Student: A tyrosine sits in the middle of this site, ringed by binder side chains. It belongs to the target, a heavy metal-responsive transcriptional regulator from a Chloroflexota bacterium.

Target: MSKPRDRLRIGDVARESGVSVKALRYYETLGLVSPSGRTEAGYRLYSDDSLDRLRFVHQAQALGLPLRDIGEIIRIREGGRTPCEHVRGLVARQITALDAKVEQLDDLRRRLVALQSSLQQSDNGQLAAGIICPCLQAESEHSSVNGQHRAEPGLARHWTGRGPSTVTA

Starting minibinder, 87 residues: NSYYALMMEMALENEDVETFQAQALFFADANGVFADDDNDDAPIDEDMAKIEKWVKKNAKEFPNLLEAFEQYKEQLKLAKKKAKAAQ

Tutor: That is the target's Tyr26, met mainly by binder helix 2. Every structure and outcome here is computed rather than measured. Each step makes substitutions in the running best binder.

Student: The first step is F26D+D41Y. Binder Phe26 touches target Ala23, Tyr27, His58 and Gln61, while Asp41 salt-bridges target Arg25. What happens?

Tutor: The pair is predicted to be beneficial and becomes the running best. Asp26 hydrogen-bonds to target His58 and Gln61, and Tyr41 rests against Arg25. Those polar partners may prefer aspartate to a ring, but neither substitution is tested alone.

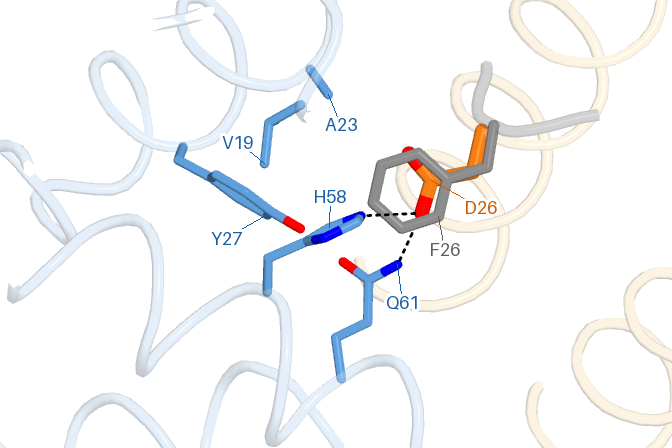
F26D near target Tyr27, His58 and Gln61, with the old side chain gray, the new one orange and target residues blue. Throughout, dashed lines are the polar contacts of just the one model drawn; a bond that most other predictions lack is treated as absent in the text.

Student: And Q23W? Binder Gln23 touches target Gln61 and hydrogen-bonds to its backbone.

Tutor: Predicted binding is improved, so Trp23 stays. It gives up the hydrogen bond but lies across target Gln61 and Ala62, probably burying more surface.

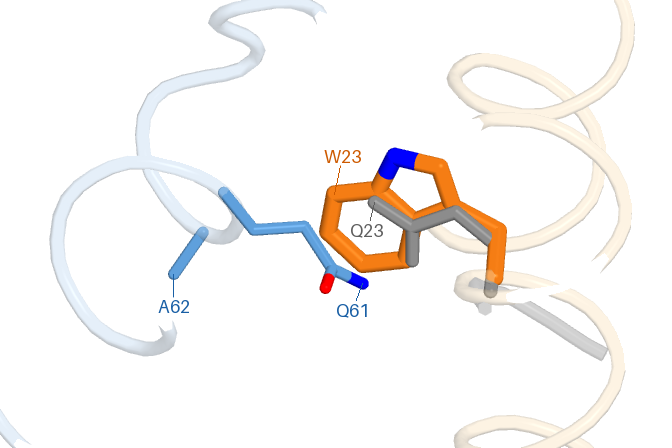
Q23W beside target Gln61 and Ala62.

Student: What about A5E+N64F+E67I? Binder Asn64 grazes target Glu152, and the other two make no lasting contact.

Tutor: The predicted effect is negative, and the set is dropped. No new side chain holds the target, and binder Asp26 loses its packing against target His58. The contacts don't explain why.

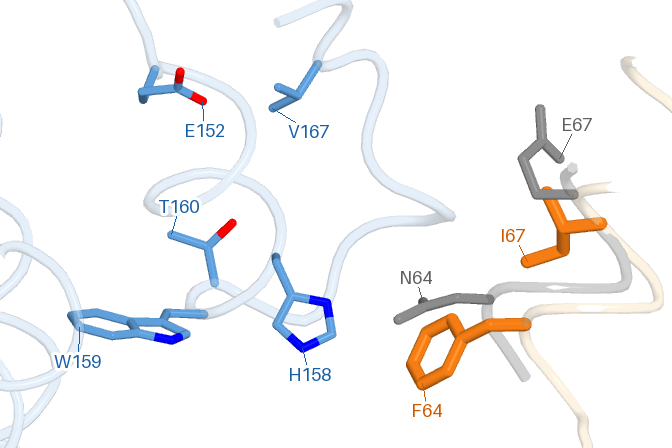
N64F and E67I with target Glu152, His158 and Trp159.

Student: In L6D+E15M, binder Leu6 leans on target Lys101, while Glu15 has no steady partner.

Tutor: This is predicted to diminish binding sharply, so it is discarded. Neither new residue engages, the binder shifts, and its Glu9 loses a salt bridge to Lys101. Leucine may suit lysine's hydrocarbon stem better than aspartate does, though Met15 could contribute.

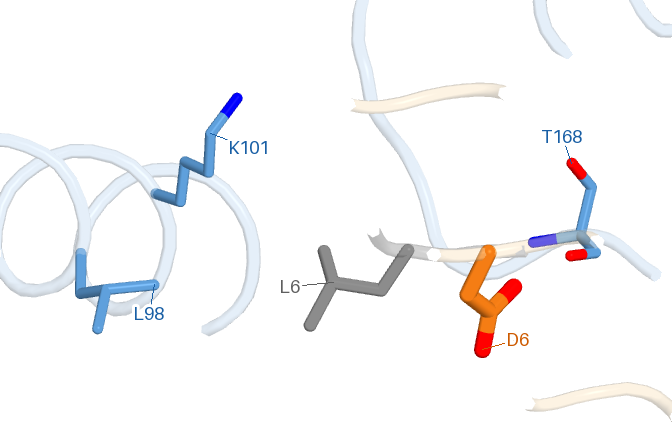
L6D near target Leu98 and Lys101.

Student: How does F34W+I44L+D47E fare? Binder Phe34 touches target Lys22, Asp47 salt-bridges it, and Ile44 meets target Tyr26.

Tutor: It is predicted to be deleterious and isn't kept. All three retain their partners, so the contacts offer no clear cause.

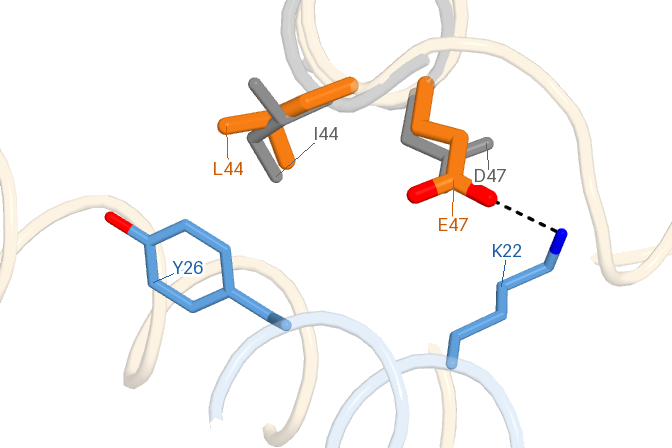
D47E and I44L with target Lys22 and Tyr26.

Student: And E67I alone, where the glutamate has no stable target contact?

Tutor: Predicted binding is unchanged, as is the running best. Ile67 finds no partner either, suggesting that the earlier triple's loss involves A5E or N64F.

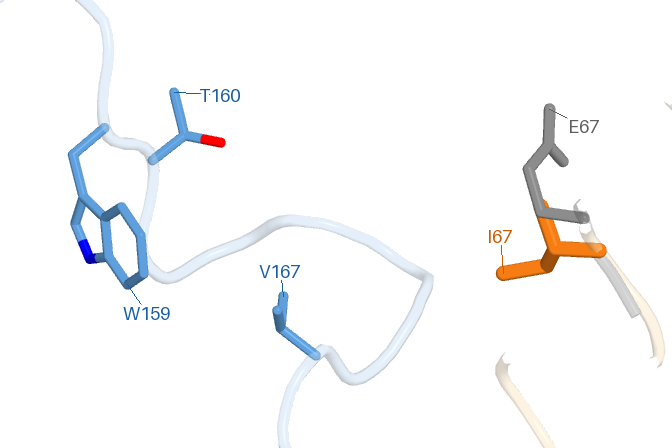
E67I with target Trp159, Thr160 and Val167.

Student: Next is E13Y+F34N. Binder Glu13 salt-bridges target Lys101, and Phe34 lies against target Lys22.

Tutor: The predicted effect is strongly negative, and both are rejected. The binder has no reliable placement, so its new contacts are unknown. Disturbing both lysine contacts together may be too costly.

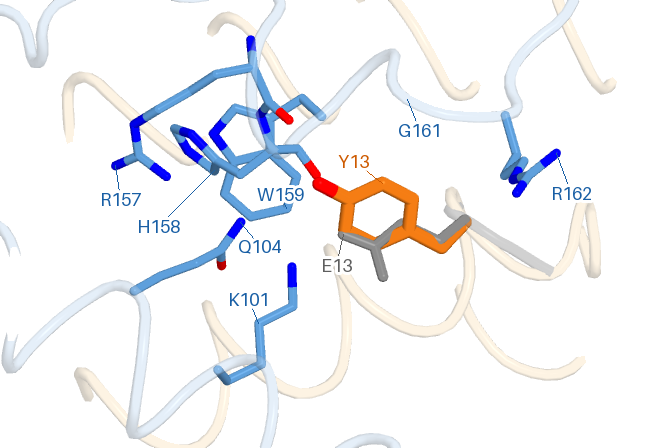
E13Y laid onto the earlier design's pose, near target Lys101 and Gln104.

Student: What of E9R+I44L? Binder Glu9 pairs with target Lys101, and Ile44 touches target Tyr26.

Tutor: This step is predicted to be neutral, so the running best stands. Leu44 still meets Tyr26, while Arg9 holds nothing. The Glu9 salt bridge seems dispensable.

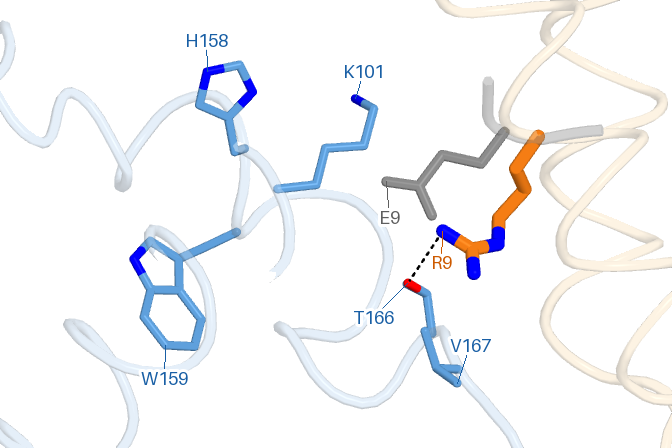
E9R near target Lys101.

Student: Then Y41D+D47N+W54Y? Binder Tyr41 rests on target Arg25, Asp47 salt-bridges target Lys22, and Trp54 lacks a steady target partner.

Tutor: It is predicted to boost binding, and all three carry forward. Asp41 salt-bridges target Arg25 and Arg44, Asn47 hydrogen-bonds to Lys22, and Tyr54 stays unengaged. An acid between two arginines is a plausible cause, though not isolated. Since position 41 reverts, F26D is what survives from the first step.

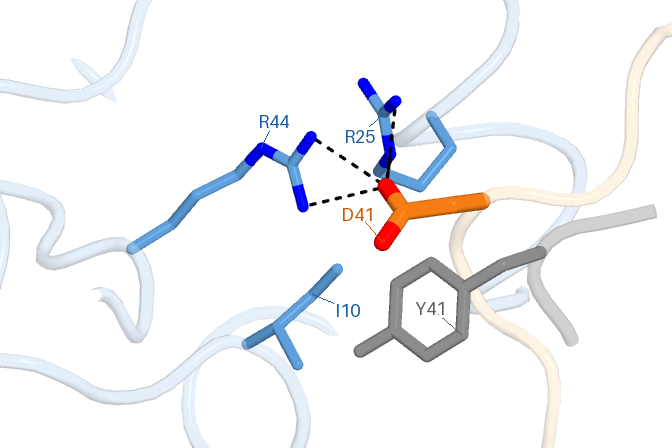
Y41D with target Ile10, Arg25 and Arg44.

Student: How about W23I? Binder Trp23 covers target Gln61 and Ala62.

Tutor: Predicted binding is about unchanged, and Trp23 remains. Ile23 only brushes Gln61, while binder Glu9 regains target Lys101. The broad ring apparently isn't essential, so its earlier benefit may reflect hydrophobic character more than size.

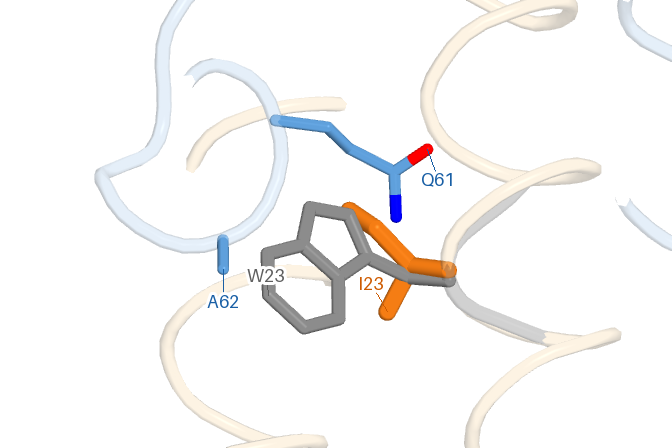
W23I beside target Gln61 and Ala62.

Student: And D26L, where binder Asp26 hydrogen-bonds to target His58 and Gln61?

Tutor: Predicted binding is reduced, so Asp26 stays. Leucine touches His58, but its side chain cannot form either bond. This single substitution supports the inference that the spot prefers a polar partner.

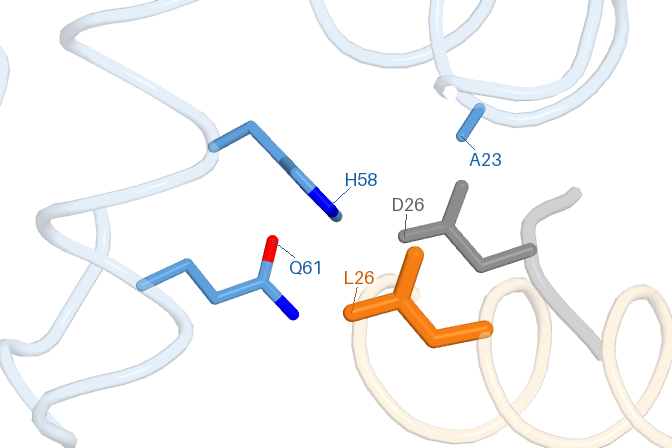
D26L with target Ala23, His58 and Gln61.

Student: In L25M+I44V, binder Leu25 contacts target Lys22 and Tyr26, and Ile44 shares that tyrosine.

Tutor: The pair is predicted to be deleterious and is set aside. The binder moves, and Met25 touches target Lys22 and Ala23, leaving Tyr26, which Val44 still reaches. Packing around the tyrosine may be looser.

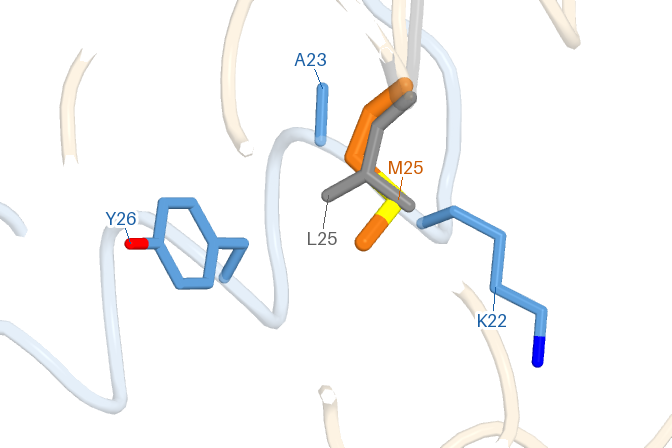
L25M near target Lys22, Ala23 and Tyr26.

Student: What does D16T+L25I+D41E do? Binder Asp16 skims target Pro66 and Leu67, Leu25 meets Lys22 and Tyr26, and Asp41 bridges the two arginines.

Tutor: Predicted binding is greatly reduced, and none is kept. No dependable pose emerges to explain it. Isoleucine's branching or glutamate's extra length might spoil the fit.

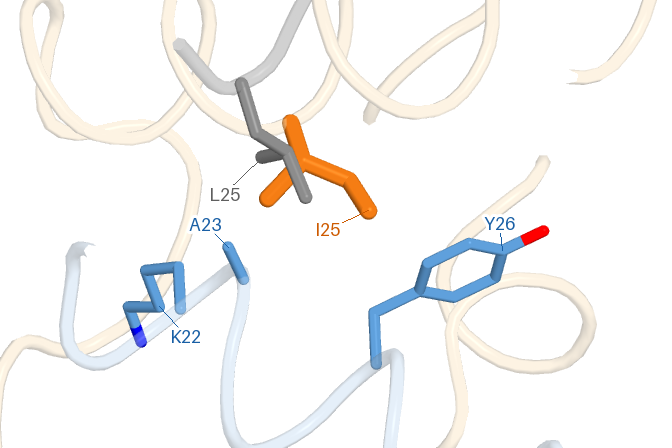
L25I with target Lys22, Ala23 and Tyr26.

Student: And Y3F+A22I+L25Y? Binder Tyr3 hydrogen-bonds to the backbone of target Ala62, Ala22 touches target Tyr26 and Leu67, and Leu25 meets Lys22 and Tyr26.

Tutor: This is predicted to be highly deleterious, leaving the running best in place. Phe3, lacking the hydroxyl, disengages. Tyr25 keeps the leucine's partners and Ile22 adds target Ala23, Tyr27 and Gln61, yet binder Asp26 loses target His58. Added bulk may displace helix 2, or the missing hydroxyl may matter more.

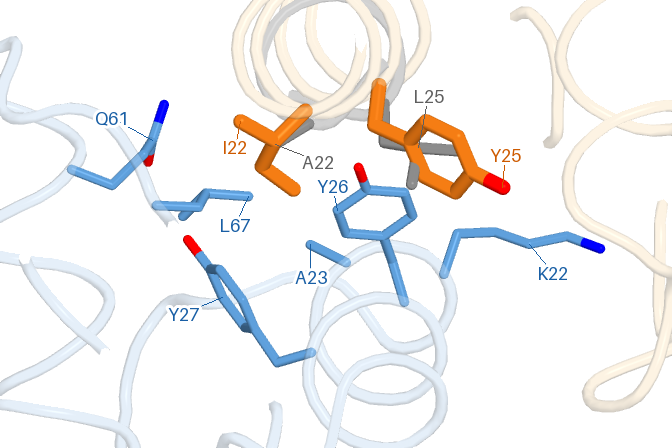
A22I and L25Y among target Lys22, Tyr26, Tyr27, Gln61 and Leu67.

Student: What about Y3Q+F34H? Binder Tyr3 has that bond to target Ala62, and Phe34 sits against target Lys22.

Tutor: It is predicted to diminish binding greatly and is dropped. Gln3 hardly reaches Ala62, His34 lets go, and hydrogen bonds from binder Asp26 to His58 and Asn47 to Lys22 disappear. Either original aromatic may help seat the binder.

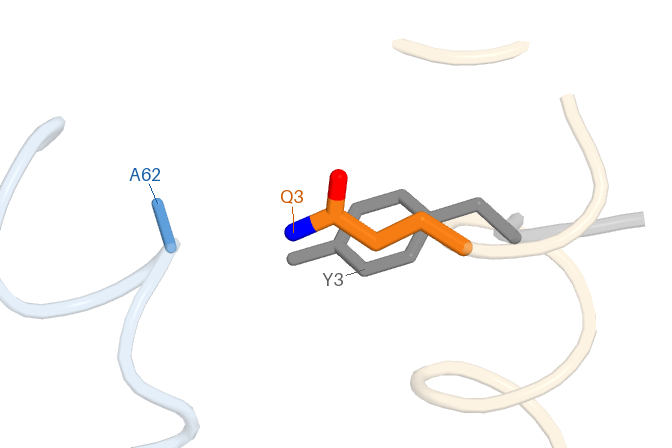
Y3Q beside target Ala62.

Student: And T19I+D29L+N39D? Binder Thr19 touches target Pro66 and hydrogen-bonds to Leu67's backbone, Asp29 meets target Ser20, and Asn39 makes a backbone hydrogen bond with target Lys22.

Tutor: The predicted effect is strongly negative, so none carries forward. In a shifted pose, Ile19 grazes target Arg68 and Asp69, Leu29 meets target Ala23 and Tyr26, and Asp39 detaches. Binder Gln21 also loses Tyr26. The original polar residues may keep helix 2 aligned.

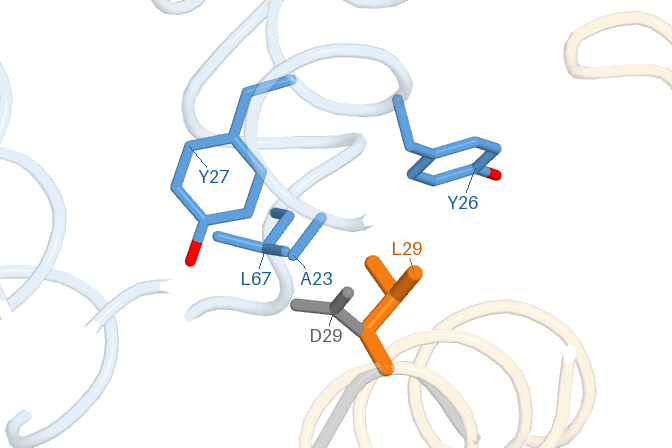
D29L near target Ala23 and Tyr26, with the old binder laid onto the new pose.

Student: Which design is best overall?

Tutor: The one carrying Q23W+F26D+D47N+W54Y. Its predicted binding is greatly improved over the start, with a confidently modelled interface.

Final design: NSYYALMMEMALENEDVETFQAWALDFADANGVFADDDNDDAPIDENMAKIEKYVKKNAKEFPNLLEAFEQYKEQLKLAKKKAKAAQ

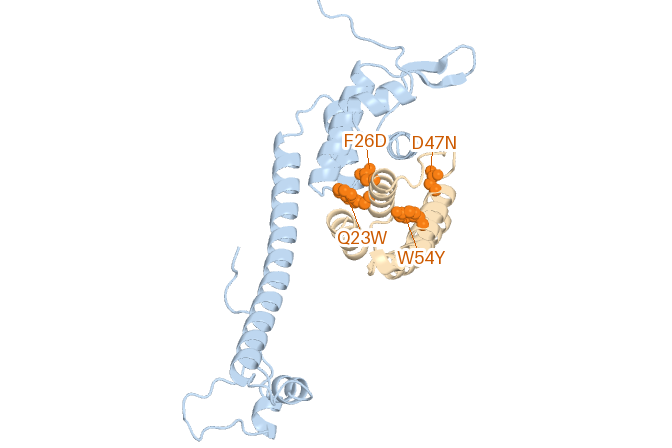
The final complex, with the target pale blue, the binder pale orange and side chains differing from the start as orange spheres.

Student: So what does this target want from a binder?

Tutor: The predictions favor a helix laid against target Tyr26, with binder Gln21, a small Ala22 and Leu25 around the ring, joined by isoleucine or leucine at 44. Single substitutions give the clearest preferences: aspartate at binder position 26 for target His58 and Gln61, and a hydrophobic residue at 23.

Combined steps more tentatively favor Asp41 for target Arg25 and Arg44, Phe34 and Asn47 for target Lys22, Leu6 and Glu13 for target Lys101, and Tyr3 and Thr19 for the target's backbone. They argue against enlarging binder positions 22 and 25 together, or removing several hydrogen-bonding groups at once. Even conservative substitutions, when combined, can reduce predicted binding.